Client: A glutamate on one of the target's helices stands out in this site, near a strand and its flanking loops. The target is a MoaD/ThiS family protein from the Asgard archaea, and the binder is a nanobody, numbered sequentially along its chain.

The target sequence is: MLIRFKSFGPLRRLLTTSELTLEMPEDATVNDVIHTIIESSGSDARQLLYDSGKFSGNFIVLVNKTDVDRLDGLNTRLSPGDQVIVLPHVQGG

The starting binder is: QVQLQESGGGLVQAGGSLRLSCAASGSPFGFSSMGWYRQAPGKQREFVAISLPRAKAYAGSVKGRFTISRDNAKNTVYLQMNSLEPEDTAVYYCNVNDGGNDYWGQGTQVTVSA

This is the structural model for those sequences.
Amino acid sequence: MLIRFKSFGPLRRLLTTSELTLEMPEDATVNDVIHTIIESSGSDARQLLYDSGKFSGNFIVLVNKTDVDRLDGLNTRLSPGDQVIVLPHVQGG
Amino acid sequence: QVQLQESGGGLVQAGGSLRLSCAASGSPFGFSSMGWYRQAPGKQREFVAISLPRAKAYAGSVKGRFTISRDNAKNTVYLQMNSLEPEDTAVYYCNVNDGGNDYWGQGTQVTVSA
């Protein structure tokens, strides 16, 4: 299935492109998307996105504009055509 | 030692097609990722496409025009490039990873003329 991926802030600068199209298995989750991004970007992306083996609280992950914390977290299952967005977690301003 | 042989570059008119190939050898367990990057003069090297065991990824700029595929029996990755545009002109680099190290090809020139 095809998934759209978009990133902002430090992850966007690291990836050298703001958008990716991913071809994923039909049983893919948000976590599988994150791992695919890391494999396509190298160890710097892993160091940015993970802290001590846990996904960093410095980032928000959306599936179709809904924060995954309101869904099943990184275990949220995806559907064809879904958009996954990774945003820096910023304080209000 | 890991060895990479790239082929398929060249000069083509806009709207045309090319197919890049990269054959890799020298890893007893094969390669976990195989992919393509490109660098145009005066620009940073940018991601094009990657093939992973259960996933593929494409830069937004090549979506729908480029298709990555691999033949695991031959440890060869292919990039089918269709509907080429002058903006696709760059040196294309094969990149492979064997689970521990990245390896890069020497690059192959792709030139798309109007």

Consultant: That is the target's Glu39. The binder meets this helix and pairs backbone to backbone with the strand, at target Glu19, Thr21 and Glu23. All structures and binding effects here are computed, not observed. Each mutation is made on the running best, which changes only when I say so.

Client: True or false: Ile50Tyr in CDR2 would boost the binder's affinity.

Consultant: False; predicted affinity falls sharply. Ile50 rests against the target's Ser40, whereas the mutant cannot be placed reliably on the target. The ring is probably too bulky.

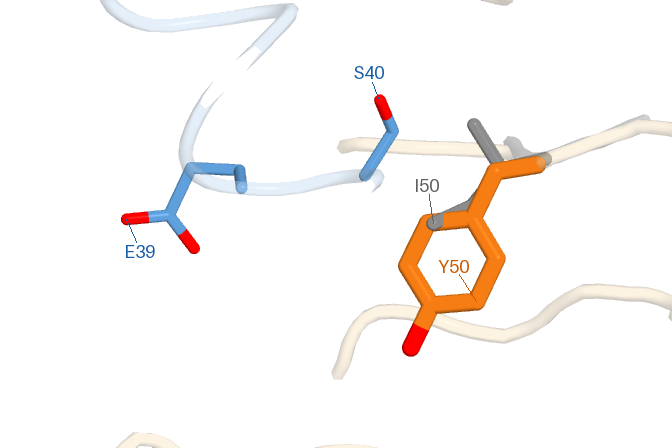
Ile50Tyr near target Glu39 and Ser40, with the old side chain gray, the new one orange and target residues blue. Throughout, dashed lines are the polar contacts of just the one model drawn; only those that persist from model to model count as bonds in the text.

Client: Quick question: does Ala55Val, also in CDR2, improve binding?

Consultant: Yes, predicted binding goes up. Alanine touches only the target's Met24, while valine also reaches Thr36, plausibly filling a gap between strand and helix. This becomes the running best.

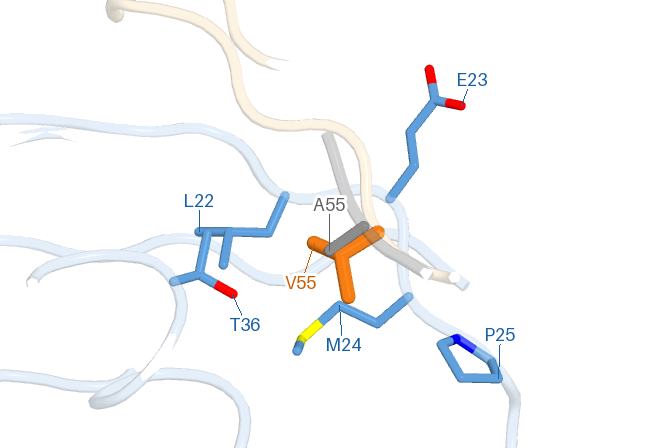
Ala55Val with target Leu22, Glu23, Met24, Pro25 and Thr36.

Client: Would it bind better or worse after Ser32Tyr in CDR1?

Consultant: Much better, by prediction. Serine makes no lasting contact. Tyrosine hydrogen-bonds to the target's His35 and lies against Glu39, so its length seems to bring the helix within reach. It joins Val55 in the running best.

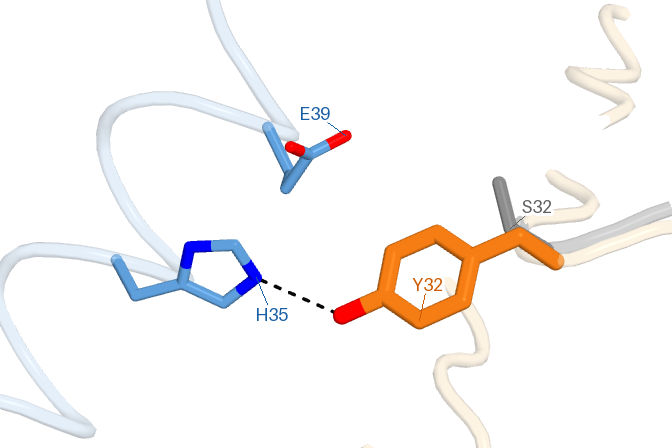
Ser32Tyr with target His35 and Glu39.

Client: True or false: Lys56Asn in CDR2 would raise affinity.

Consultant: False; computed affinity drops steeply. Both residues touch the target's Glu23 and pair with its backbone, and asparagine even adds a hydrogen bond. Binder Gln44 loses target Thr16, but the contacts hardly explain such a drop. Losing a positive charge beside Glu23 may matter.

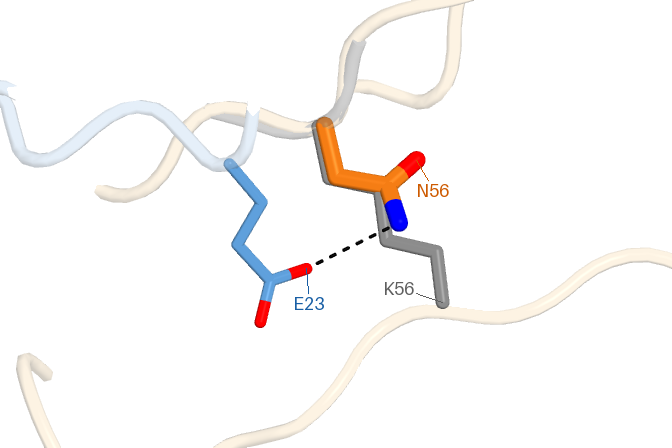
Lys56Asn beside target Glu23.

Client: Does Arg54Ala in CDR2 make it bind better?

Consultant: No, it is predicted to bind far worse. Arginine touches the target's Pro25 and forms a salt bridge with Asp27. Alanine keeps only the proline contact, which suggests the bridge matters.

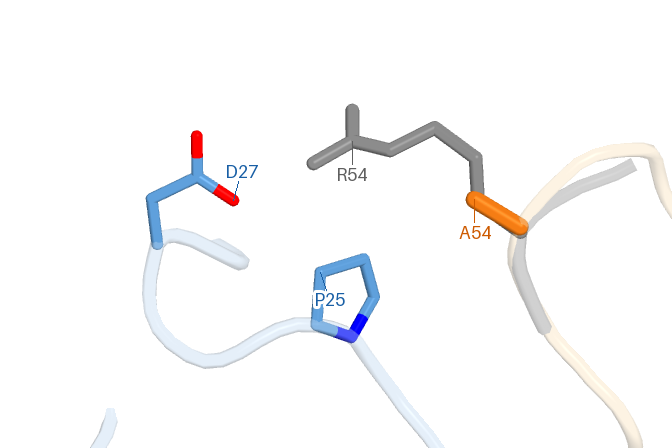
Arg54Ala near target Pro25 and Asp27.

Client: Better or worse after Arg54Leu?

Consultant: Worse in the model, though less so than alanine. Leucine also keeps Pro25 and loses Asp27. Its larger nonpolar surface may partly compensate.

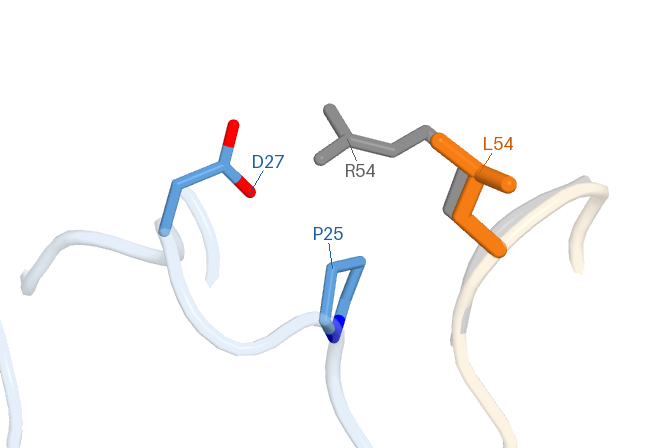
Arg54Leu near target Pro25 and Asp27.

Client: True or false: Leu52Val in CDR2 would strengthen binding.

Consultant: False; expected affinity goes down. Leucine spans the target's Thr36 and Glu39. Valine retains only Glu39, apparently being too short for both.

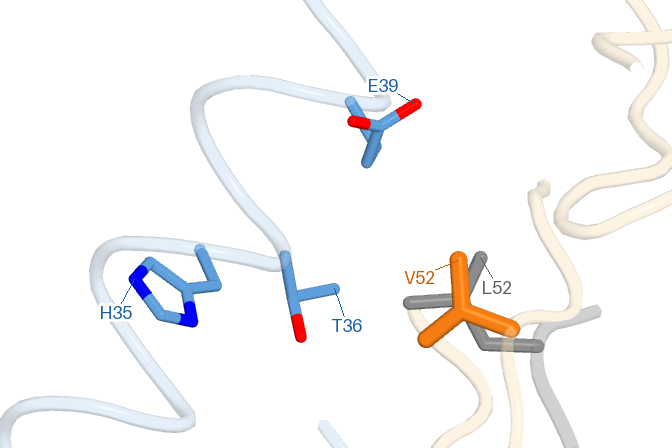
Leu52Val with target His35, Thr36 and Glu39.

Client: Does Arg54Lys improve binding?

Consultant: No, predicted binding is much weaker. Lysine keeps the charge and the Pro25 contact but forms no salt bridge with Asp27. Arginine's reach and forked tip seem to count for more than charge alone.

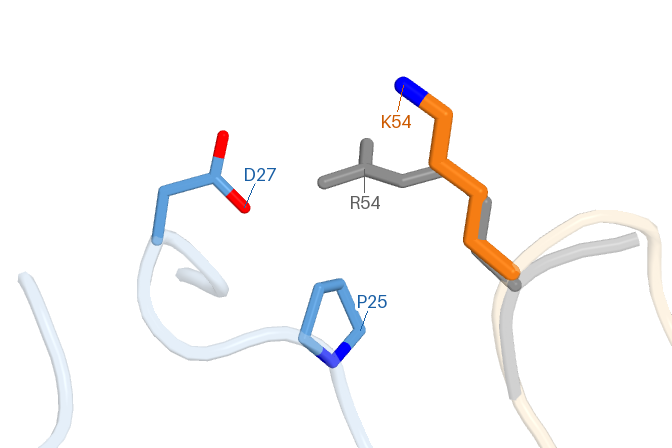
Arg54Lys near target Pro25 and Asp27.

Client: Would Leu52His leave it better or worse?

Consultant: Far worse, the model says. Histidine gives up Thr36 and Glu39 to hydrogen-bond with the target's Ser40. Binder Tyr32 switches its hydrogen bond from His35 to Glu39, and binder Tyr37 loses its bond to the Ser40 backbone. The polar ring appears to unsettle the whole helix contact.

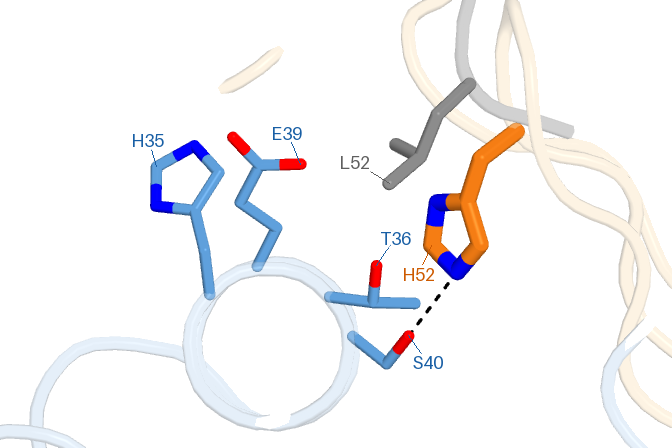
Leu52His with target His35, Thr36, Glu39 and Ser40.

Client: True or false: Leu52Gln would increase affinity.

Consultant: False; predicted affinity plunges. Glutamine only grazes the target's Thr36, Glu39 and Ser40, and binder Tyr32 loses its bond to His35. A flexible amide seems a poor substitute for leucine's nonpolar branches.

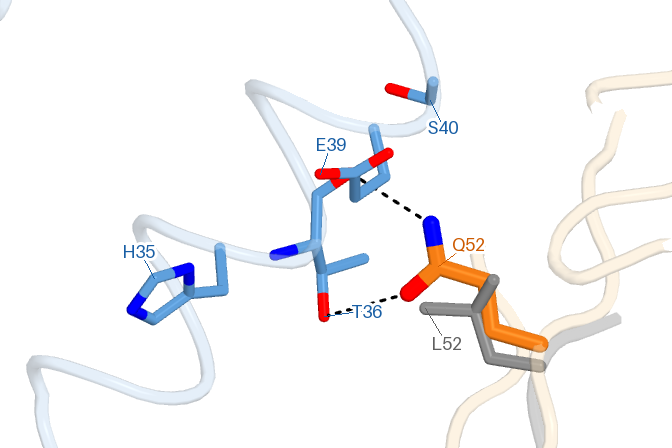
Leu52Gln with target His35, Thr36, Glu39 and Ser40.

Client: Does Tyr58Thr in CDR2 help binding?

Consultant: No, it is expected to bind worse. The backbone hydrogen bond to the target's Thr21 survives, but the ring's contact with Glu23 goes. Tyrosine probably adds useful cover over the strand.

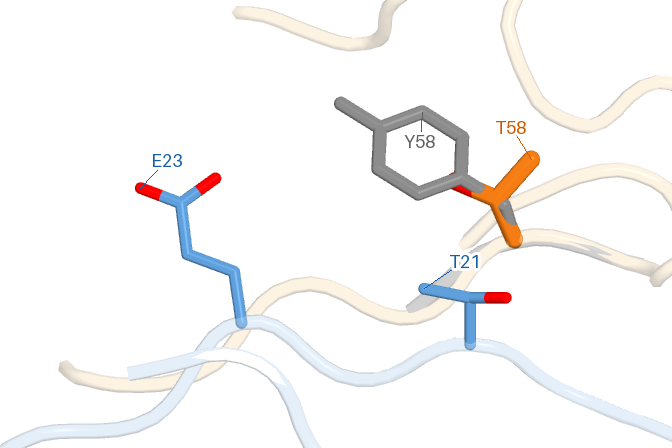
Tyr58Thr with target Thr21 and Glu23.

Client: Better or worse after Ala57Val in CDR2?

Consultant: Much worse, as modelled. Alanine touches the target's Leu22, and valine adds Leu20. However, binder Tyr32 trades its His35 bond for one to Glu39, and Tyr37 loses its bond to Ser40. The extra bulk may push the binder out of position.

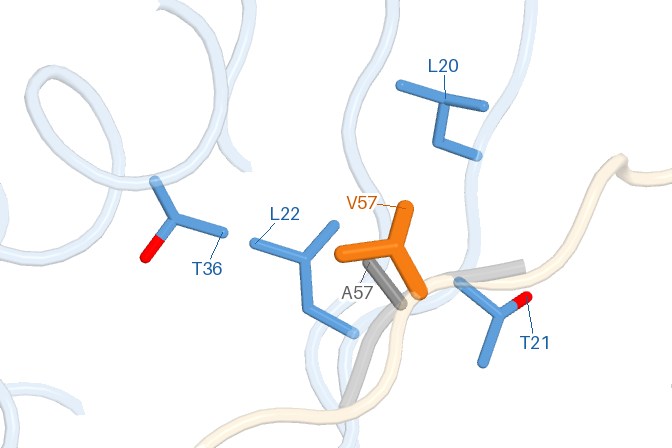
Ala57Val with target Leu20, Thr21, Leu22 and Thr36.

Client: True or false: Asn97Lys in CDR3 would boost affinity.

Consultant: True, predicted affinity goes up. Asparagine has no stable contact. Lysine forms a salt bridge with the target's Glu39 and hydrogen-bonds to its backbone, so length and charge both seem useful. The running best now carries Tyr32, Val55 and Lys97.

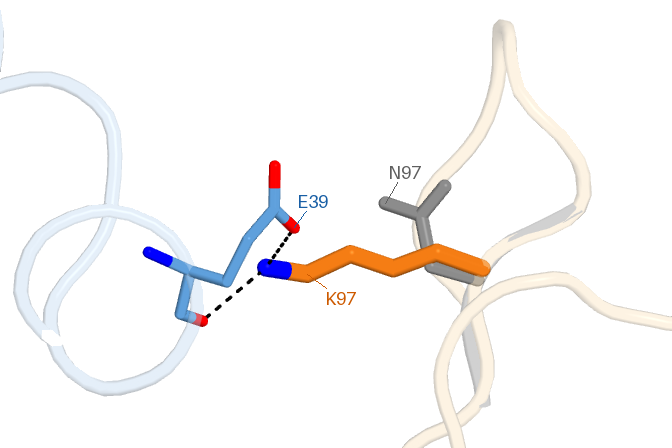
Asn97Lys beside target Glu39.

Client: Does Leu52Trp make it bind better?

Consultant: No, the prediction is far worse. Where leucine fits against the target's Thr36 and Glu39, tryptophan yields no dependable binding arrangement, presumably for lack of room.

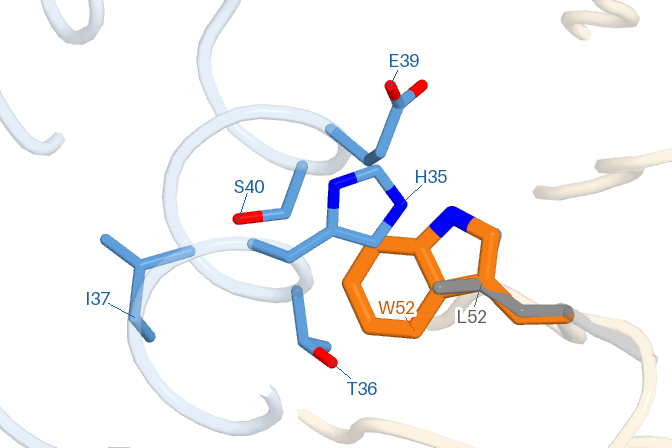
Leu52Trp laid onto the earlier design's pose, with target His35, Thr36, Ile37, Glu39 and Ser40.

Client: Would it bind better or worse after Val55Asn?

Consultant: Worse, by prediction. Asparagine keeps the target's Met24 and hydrogen-bonds to Thr36, but binder Ala57 loses Leu22 and Tyr32 swaps its His35 bond for one to Glu39. A nonpolar filling seems to suit this gap better.

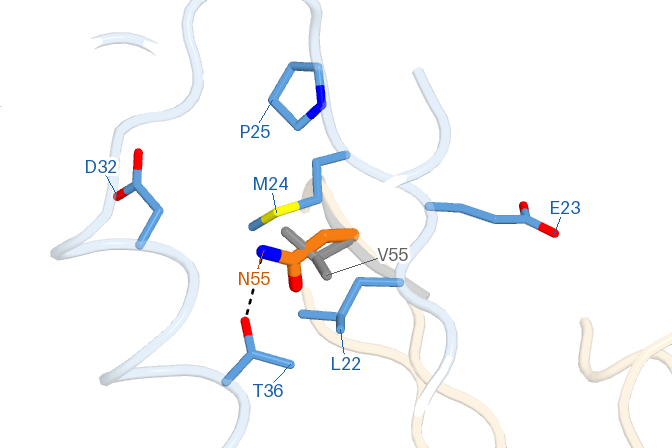
Val55Asn with target Leu22, Glu23, Met24, Pro25, Asp32 and Thr36.

Client: True or false: Arg54Tyr would raise affinity.

Consultant: False; computed affinity declines. Tyrosine touches the target's Pro25 but loses the Asp27 salt bridge. As with leucine, nonpolar surface may soften the loss.

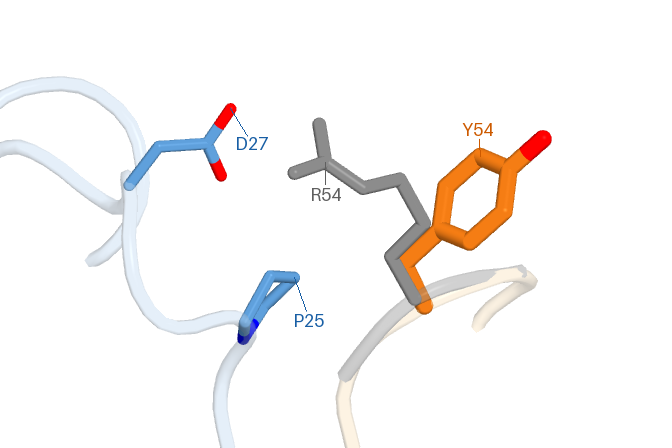
Arg54Tyr near target Pro25 and Asp27.

Client: Does Ala57Val improve binding with Lys97 present?

Consultant: No, predicted binding weakens. Valine again adds the target's Leu20 to Leu22, while binder Tyr32 loses both His35 and Glu39, and Tyr37 loses its Ser40 hydrogen bond. Crowding is again the likely cause.

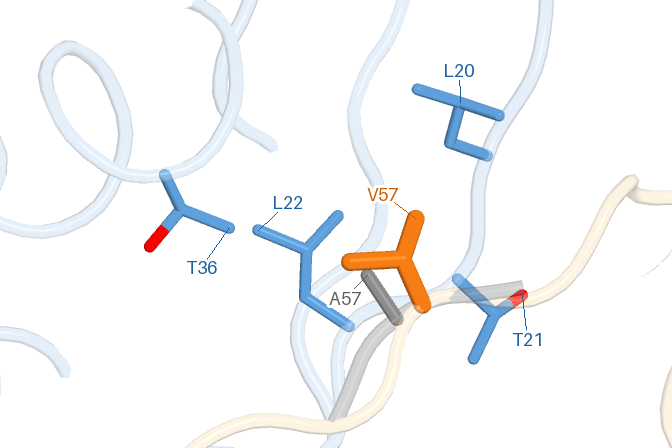
Ala57Val with target Leu20, Thr21, Leu22 and Thr36.

Client: Which design comes out best overall?

Consultant: The one with Ser32Tyr, Ala55Val and Asn97Lys. It is predicted to bind far better than the start, and its interface is modelled with confidence.

Its sequence is: QVQLQESGGGLVQAGGSLRLSCAASGSPFGFYSMGWYRQAPGKQREFVAISLPRVKAYAGSVKGRFTISRDNAKNTVYLQMNSLEPEDTAVYYCNVKDGGNDYWGQGTQVTVSA

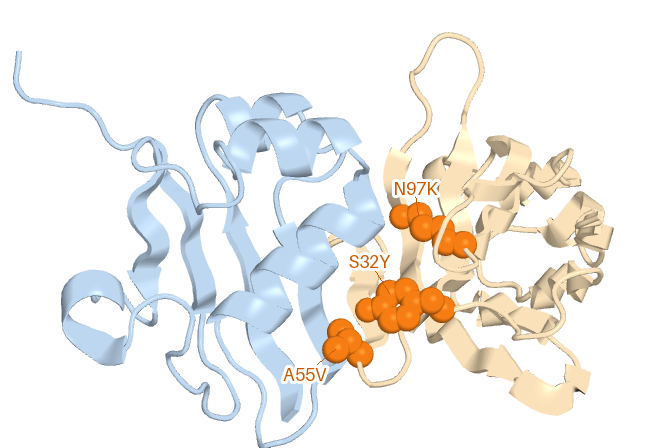
The final complex, with the target pale blue, the binder pale orange and side chains that differ from the start as orange spheres.

Client: So what does this target want from a binder?

Consultant: Along the target's helix, the predictions favor binder Tyr32 reaching His35 and Glu39, Lys97 pairing with Glu39, and medium-sized nonpolar residues, Ile50 and Leu52, against the helix surface. Val55 suits the space between target Met24 and Thr36, and Arg54 is preferred for target Asp27.

Along the strand, they favor backbone pairing through binder Lys56, Tyr58 and Gly60, with the lysine and tyrosine side chains against target Glu23 and a small alanine at binder position 57.

They argue against large rings at binder positions 50 and 52, shorter or polar residues at 52, asparagine at 55 or 56, threonine at 58, more bulk at 57, and replacing Arg54, even with lysine. A new contact appears to be worth little when it disturbs those already in place.